Edits to a nanobody modelled against interleukin-36 gamma

The nanobody covered a patch of interleukin-36 gamma where short stretches of strand met exposed loops, placing aliphatic side chains among amides, glutamates and lysines. All structures and outcomes described here were computed, and none came from a binding experiment.

Target sequence: MLHFRANPDHSKTLQAAHPEVGIISDLNQQVWALQNETLVAVPQSGNAVPVKVAVFPCQHREALEQGKGDPIYMGIDRQEICLSCEDAGKPTLQLKKQNLRDLYDNREPVKSFLFYHSRPGGTSTFESAAFPGWFIASSQKSEPLCLTSELGTTYNTAFNFEIKT

Starting nanobody sequence: EVQLVESGGGLVQAGGSLRLSCVASGIGSRLYGAAWYRQPPGNERDWVATIFRGLTSYADSVKGRFTVSRDNAKNTLYLQMNSLEPEDTATYYCWDLERDIWGQGTLVTVSS

Backbone model:
Amino acid sequence: MLHFRANPDHSKTLQAAHPEVGIISDLNQQVWALQNETLVAVPQSGNAVPVKVAVFPCQHREALEQGKGDPIYMGIDRQEICLSCEDAGKPTLQLKKQNLRDLYDNREPVKSFLFYHSRPGGTSTFESAAFPGWFIASSQKSEPLCLTSELGTTYNTAFNFEIKT
Amino acid sequence: EVQLVESGGGLVQAGGSLRLSCVASGIGSRLYGAAWYRQPPGNERDWVATIFRGLTSYADSVKGRFTVSRDNAKNTLYLQMNSLEPEDTATYYCWDLERDIWGQGTLVTVSS
Repeated sequence: MLHFRANPDHSKTLQAAHPEVGIISDLNQQVWALQNETLVAVPQSGNAVPVKVAVFPCQHREALEQGKGDPIYMGIDRQEICLSCEDAGKPTLQLKKQNLRDLYDNREPVKSFLFYHSRPGGTSTFESAAFPGWFIASSQKSEPLCLTSELGTTYNTAFNFEIKT
Repeated sequence: EVQLVESGGGLVQAGGSLRLSCVASGIGSRLYGAAWYRQPPGNERDWVATIFRGLTSYADSVKGRFTVSRDNAKNTLYLQMNSLEPEDTATYYCWDLERDIWGQGTLVTVSS
């Protein structure tokens, strides 16, 4: 009888899903970083420290709008800090105290923390589920990441997500 | 260049308290988002607590017993540890989230 591939490491605890962790950059050689407790896109010069972003899928795709990209939650690796979209006069990207695994484990999608991840042409876009048509964006001015609904402008909504183990 | 130096570790009886300090020094060393981690003997480094924009978060194992705080005037991160248990025995490290730098650690031993 063939032994199906069982992972014995899972026998000691409930199998814990692990987030995908990586660094994110735009196509203008800026990386996502934390500076003064703000998520910014800044040049990859030798002084920039890329922030590691942890990503979990949302487990409840059938409860979400179909035909969109993959639903994900995004947080700062090893921290209880997640990206969220809030109405602050307009759709606004924020960092909020939130346990990323709690989002993953939730029986319902938490749309303020949810992004649709698409890879058109091999680069990544991140559309807010709470604010359809609004995407995470960087500018070329080493500024805080924001949300934009204006595609094809000076804002960049295409990113590279480089997985780090 | 920025350096982090932890202090305040030592030997304490179960049920006791300690306060750890982490002082950031160097040009441009203002300490923003920061965290405490600990490494029990023979184990991996585990997250303990984070302070970010004045908000605090804690590992489940330390909630209600440990308090992280930051004194911006002294450029110092603190960890107040109360109701210590033998399982809290570890080397405690300060971590600067933004610069991805670690201190050298301070050893805490909790005897039963």

Both chains were numbered sequentially, without an antibody numbering scheme. In the starting model, the binder's CDR1 and CDR3 met the target's Leu34 to Glu37, its CDR2 reached from Glu37 to Ile81, Leu95 and Lys97, and its framework lay against Arg78 to Glu80. Each mutant was made from, and compared with, the best design so far, called the template. Edited residues always belong to the binder.

The first mutant, with alanine in place of Tyr32, histidine in place of Phe52 and arginine in place of Glu98, ranked far worse. Tyr32 in CDR1 had hydrogen-bonded to the target's Asn36, and Phe52 in CDR2 had rested against its Leu34, Glu37, Ile81 and Leu95. Glu98 in CDR3 had hydrogen-bonded to the target backbone at Asn36 and Glu37. The mutant could not be placed reliably, so no single edit could be blamed.

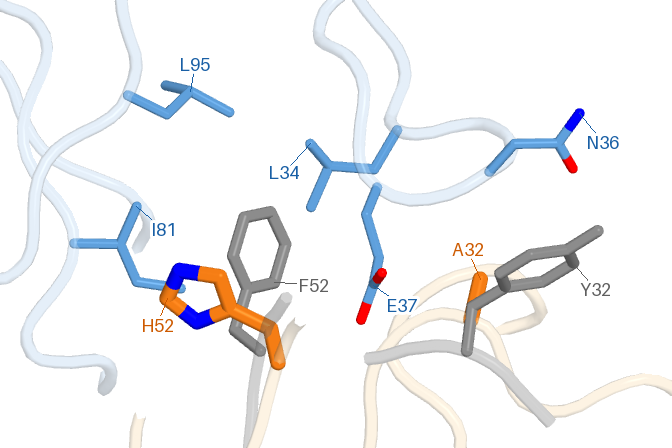
Histidine 52 and alanine 32 laid onto the template's pose near the target's Leu34, Asn36, Glu37, Ile81 and Leu95, with old side chains gray, new ones orange and target residues blue. Throughout, dashed lines are the polar contacts of just the one model drawn; the text goes by what most predictions agree on, which may be fewer bonds.

Glycine in place of Tyr32 was predicted to strengthen binding. It gave up the hydrogen bond to the target's Asn36 and only grazed Glu37, so the contacts did not explain the gain. A smaller, more flexible residue may have let CDR1 settle more easily. This mutant became the template.

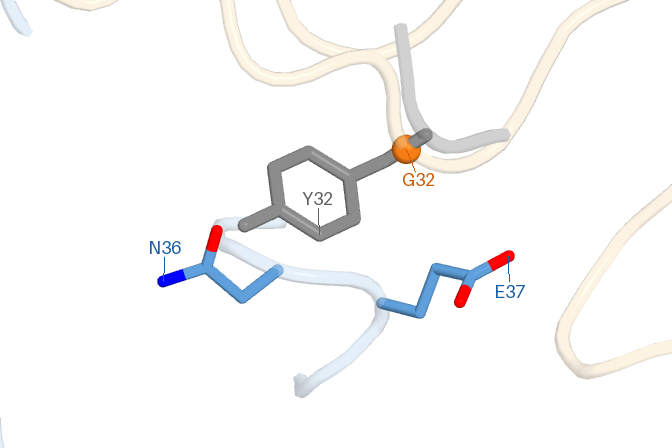
Glycine in place of Tyr32, beside the target's Asn36 and Glu37.

Methionine in place of Phe52, tyrosine in place of Leu55 and glutamine in place of Trp95 together lowered predicted affinity. Tyr55 in CDR2 lay against the target's Lys96 and Lys97, and CDR3 position 95 remained marginal to its Gln79. Met52, however, retained only Glu37. Lost hydrophobic contact may have outweighed the tyrosine's added reach, although the edits were not separated.

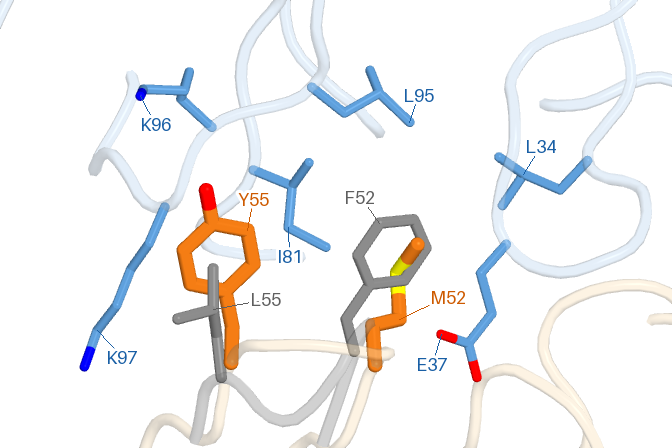
Methionine 52 and tyrosine 55, with the target's Leu34, Glu37, Ile81 and Leu95 to Lys97.

Glutamine in place of Ser57 ranked worse. The CDR2 serine had simply rested on the target's Glu80, whereas glutamine also hydrogen-bonded to that residue's backbone and reached Lys97. These additions did not account for the result, though immobilizing a long polar side chain may have cost more than it returned.

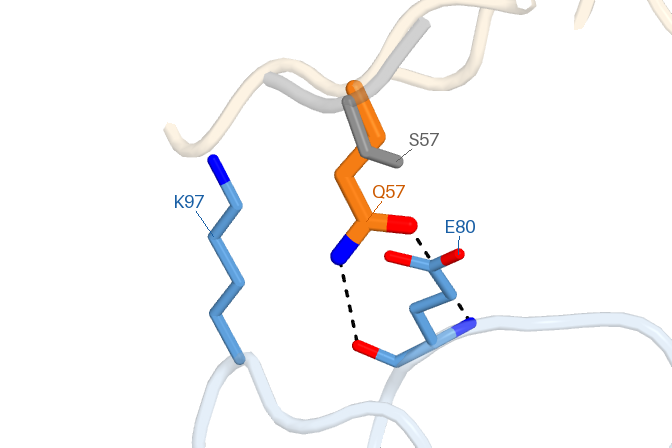
Glutamine in place of Ser57, near the target's Glu80 and Lys97.

Lysine in place of Arg53, isoleucine in place of Leu55 and methionine in place of Leu97 were jointly expected to enhance affinity. Lys53 in CDR2 kept its main-chain hydrogen bond to the target's Glu37 but lost arginine's bond to that residue's backbone. Ile55 settled against the target's Lys97, and Met97 in CDR3 against its Leu34 and Gln79, where the leucines had made only glancing contact. Closer packing was a plausible cause, and all three edits entered the template.

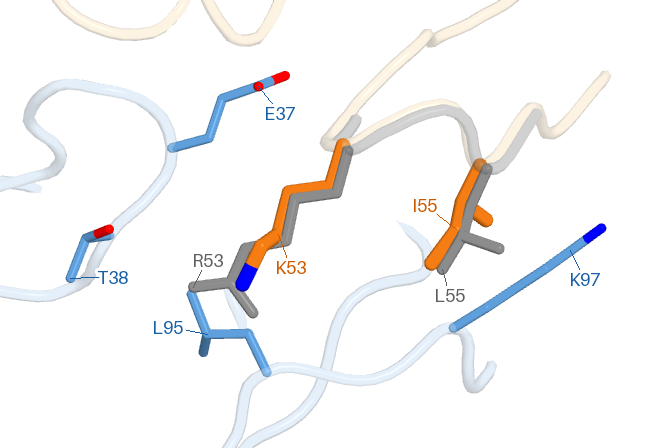
Lysine 53 and isoleucine 55, with the target's Glu37, Thr38, Leu95 and Lys97.

Tyrosine in place of Gly33 was predicted to weaken binding greatly. The CDR1 glycine had sat just within reach of the target's Glu37, and the mutant yielded no dependable complex. There was probably too little room for a ring.

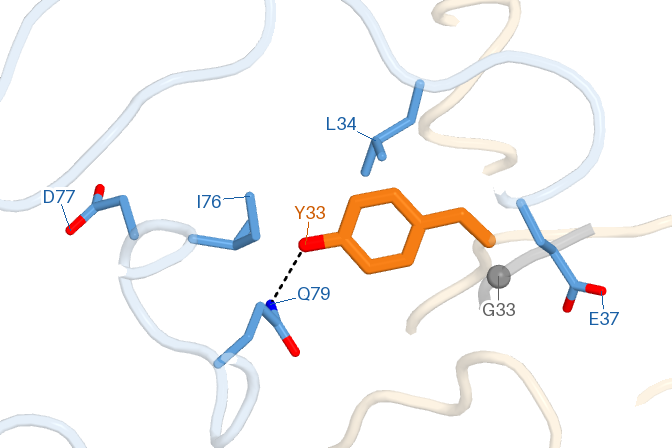
Tyrosine in place of Gly33, with the target's Leu34, Glu37, Ile76, Asp77 and Gln79.

With glycine in place of Phe52, leucine in place of Thr56 and leucine in place of Glu98, predicted affinity was much lower. No binding mode was resolved. Glycine removed the side chain covering the target's hydrophobic patch, and Leu98 could not reproduce the carboxylate's hydrogen bonds. Thr56 in CDR2 had bonded to the target's Lys97 through its main chain, which leucine could in principle still do.

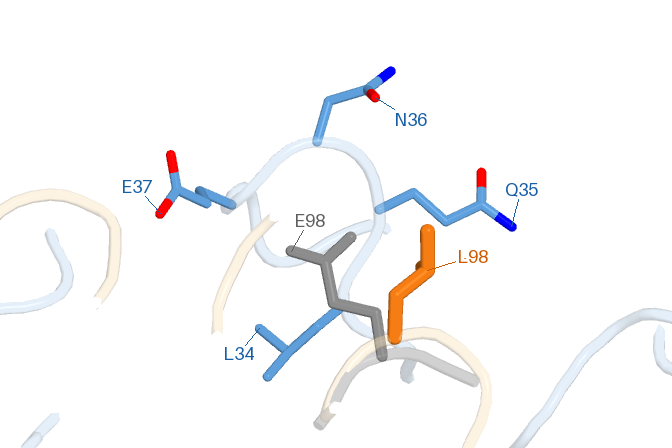
Leucine in place of Glu98, laid onto the template's pose beside the target's Leu34 to Glu37.

Arginine in place of Gly33 was predicted to be strongly deleterious. Although a positive charge might have complemented the target's nearby Glu37, the model found no convincing pose. Together with the tyrosine result, this suggested that the position could not accommodate bulk, whether aromatic or charged.

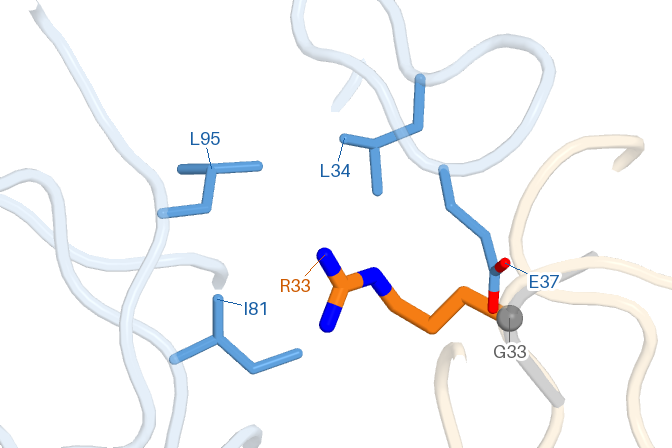
Arginine in place of Gly33, laid onto the template's pose near the target's Leu34, Glu37, Ile81 and Leu95.

A mutant with lysine in place of Phe52, histidine in place of Ile55 and alanine in place of Thr56 ranked much worse. Its position on the target was uncertain. Burying a charge beside the target's Ile81 and Leu95 would be costly, but the edits at the two residues contacting its Lys97 may also have contributed.

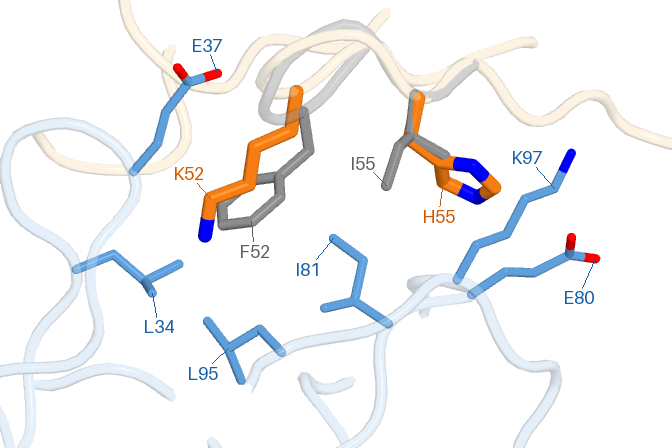
Lysine 52 and histidine 55, laid onto the template's pose near the target's Leu34, Glu37, Ile81, Leu95 and Lys97.

Arginine in place of Gly32, lysine in place of Glu98 and lysine in place of Arg99 were expected to reduce affinity sharply. Again no reliable complex emerged. Gly32 and CDR3's Arg99 had only brushed the target, at Glu37 and Val49 respectively, whereas Glu98 had held its backbone. Lysine cannot accept those hydrogen bonds, making it a likely culprit, although Glu98 was never edited alone.

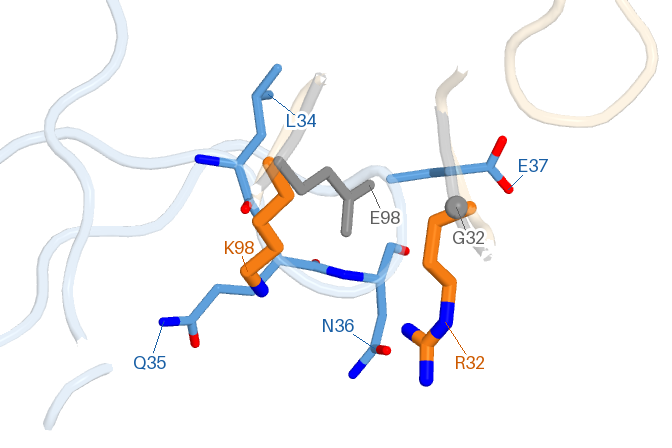
Lysine 98 and arginine 32, laid onto the template's pose beside the target's Leu34 to Glu37.

Alanine in place of Ser57 was predicted to be neutral. It rested on the target's Glu80 as serine had, while the binder's Ile55 gained contact with Lys96. The serine hydroxyl thus appeared dispensable, and the template was unchanged.

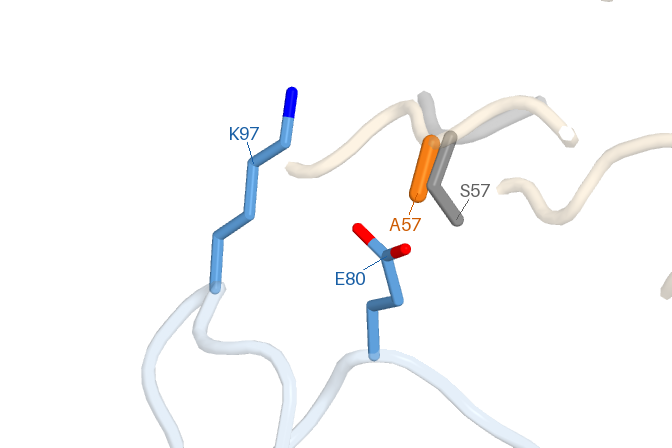
Alanine in place of Ser57, near the target's Glu80 and Lys97.

Leucine in place of Phe52 left predicted affinity about the same. Leucine kept the target's Glu37 and Ile81 but lost Leu34 and Leu95, and the binder's Ile55 again reached Lys96. A smaller hydrophobic group apparently sufficed, but the template retained phenylalanine.

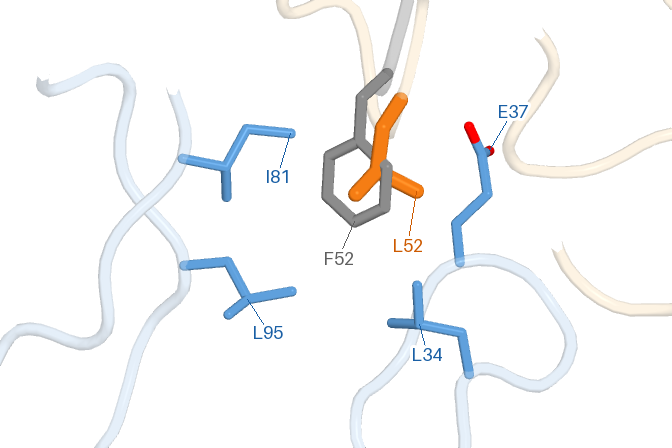
Leucine in place of Phe52, with the target's Leu34, Glu37, Ile81 and Leu95.

Predicted affinity was higher with methionine in place of Ala34, leucine in place of Phe52 and threonine in place of Ser57. Thr57 hydrogen-bonded to the backbone of the target's Gln79 and lay against Glu80 and Lys97. The binder's framework Trp47 gained a hydrogen bond and packing with Gln79, and its Ile55 reached Ile81. Met34 in CDR1 had no persistent target contact, like the alanine before it. Since Leu52 alone had been neutral, the gain presumably required one or both companion edits. All three were carried forward.

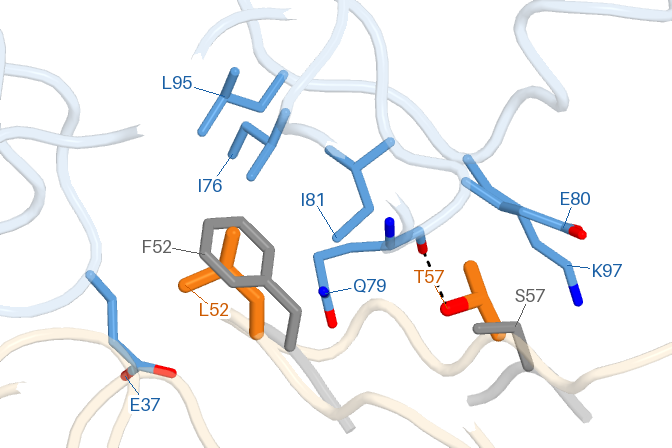
Leucine 52 and threonine 57, with the target's Glu37, Gln79 to Ile81, Leu95 and Lys97.

Histidine in place of Gly32, leucine in place of Thr57 and lysine in place of Met97 were predicted to weaken binding severely. The complex could not be modelled with confidence. Leu57 lacked the hydroxyl available for bonding to the target's Gln79, Lys97 put a binder charge where methionine had packed on that same residue, and His32 returned bulk to CDR1. Any of these could have mattered.

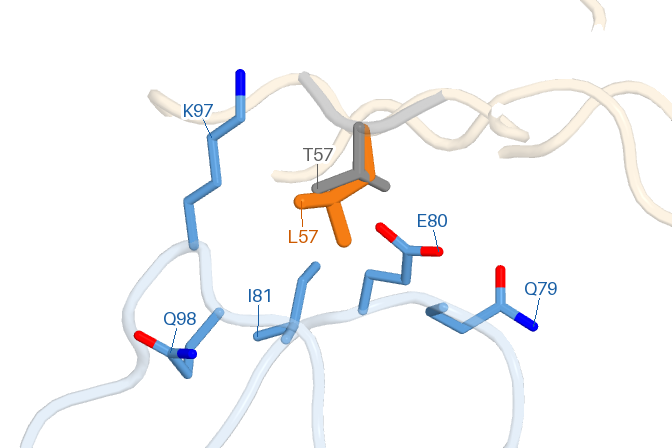
Leucine in place of Thr57, laid onto the template's pose near the target's Gln79 to Ile81, Lys97 and Gln98.

Phenylalanine in place of Leu52 ranked far worse. The ring regained the target's Leu34 and Leu95, but the binder's Trp47 lost its contacts with Gln79 and Glu80. Because these two side chains had been interchangeable earlier, the inference was that, alongside Met34 and Thr57, the larger one prevented the framework from seating closely.

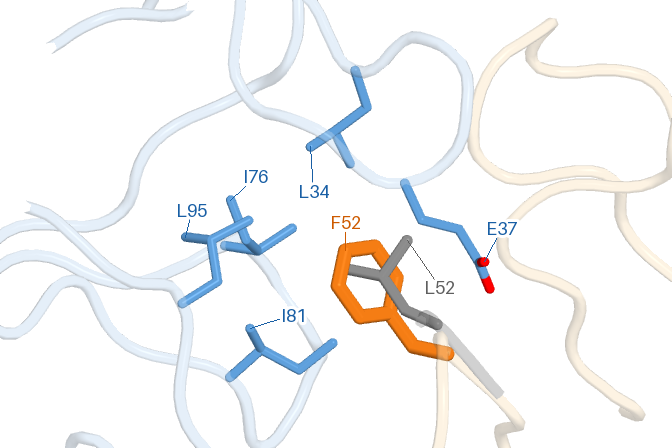
Phenylalanine in place of Leu52, with the target's Leu34, Glu37, Ile76, Ile81 and Leu95.

The best design overall therefore carried Gly32, Met34, Leu52, Lys53, Ile55, Thr57 and Met97. It ranked far better than the starting nanobody, and its modelled interface was confident.

Final nanobody sequence: EVQLVESGGGLVQAGGSLRLSCVASGIGSRLGGMAWYRQPPGNERDWVATILKGITTYADSVKGRFTVSRDNAKNTLYLQMNSLEPEDTATYYCWDMERDIWGQGTLVTVSS

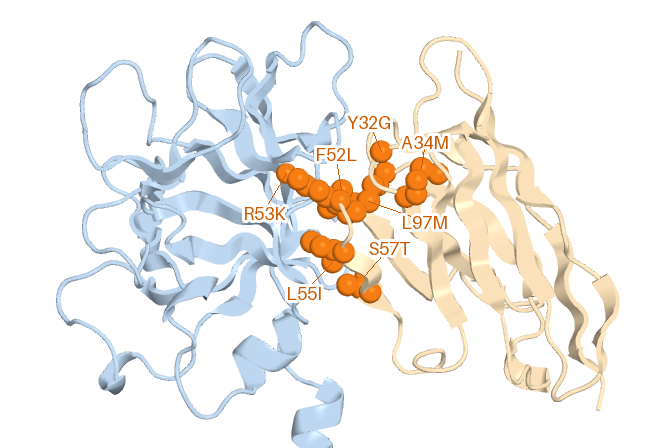
The final complex, with the target pale blue, the binder pale orange and side chains that differ from the start as orange spheres.

The predictions favored a binder that held two target loops through polar contacts. At the target's Asn36 and Glu37, these came from the binder's Glu98 carboxylate, the Lys53 main chain and a salt bridge from framework Arg70. At the target's Gln79, they came from hydrogen bonds with Tyr37, Trp47, Thr50 and a compact hydroxyl side chain at position 57. Around these anchors, the favored design packed moderately sized hydrophobic residues: Leu52 and Ile55 on the target's Ile81, Ile55 also on its Lys96 and Lys97, and Met97 on its Gln79. Glycine suited binder positions 32 and 33.

The predictions disfavored bulk at binder position 33, glutamine at 57, and phenylalanine at 52 once Met34 and Thr57 were present. Replacing Glu98 or putting a polar residue at 52 also appeared unfavorable, though only in combined mutants. Additional contacts at one position did not reliably raise predicted affinity, so the fit of the whole interface was the better guide.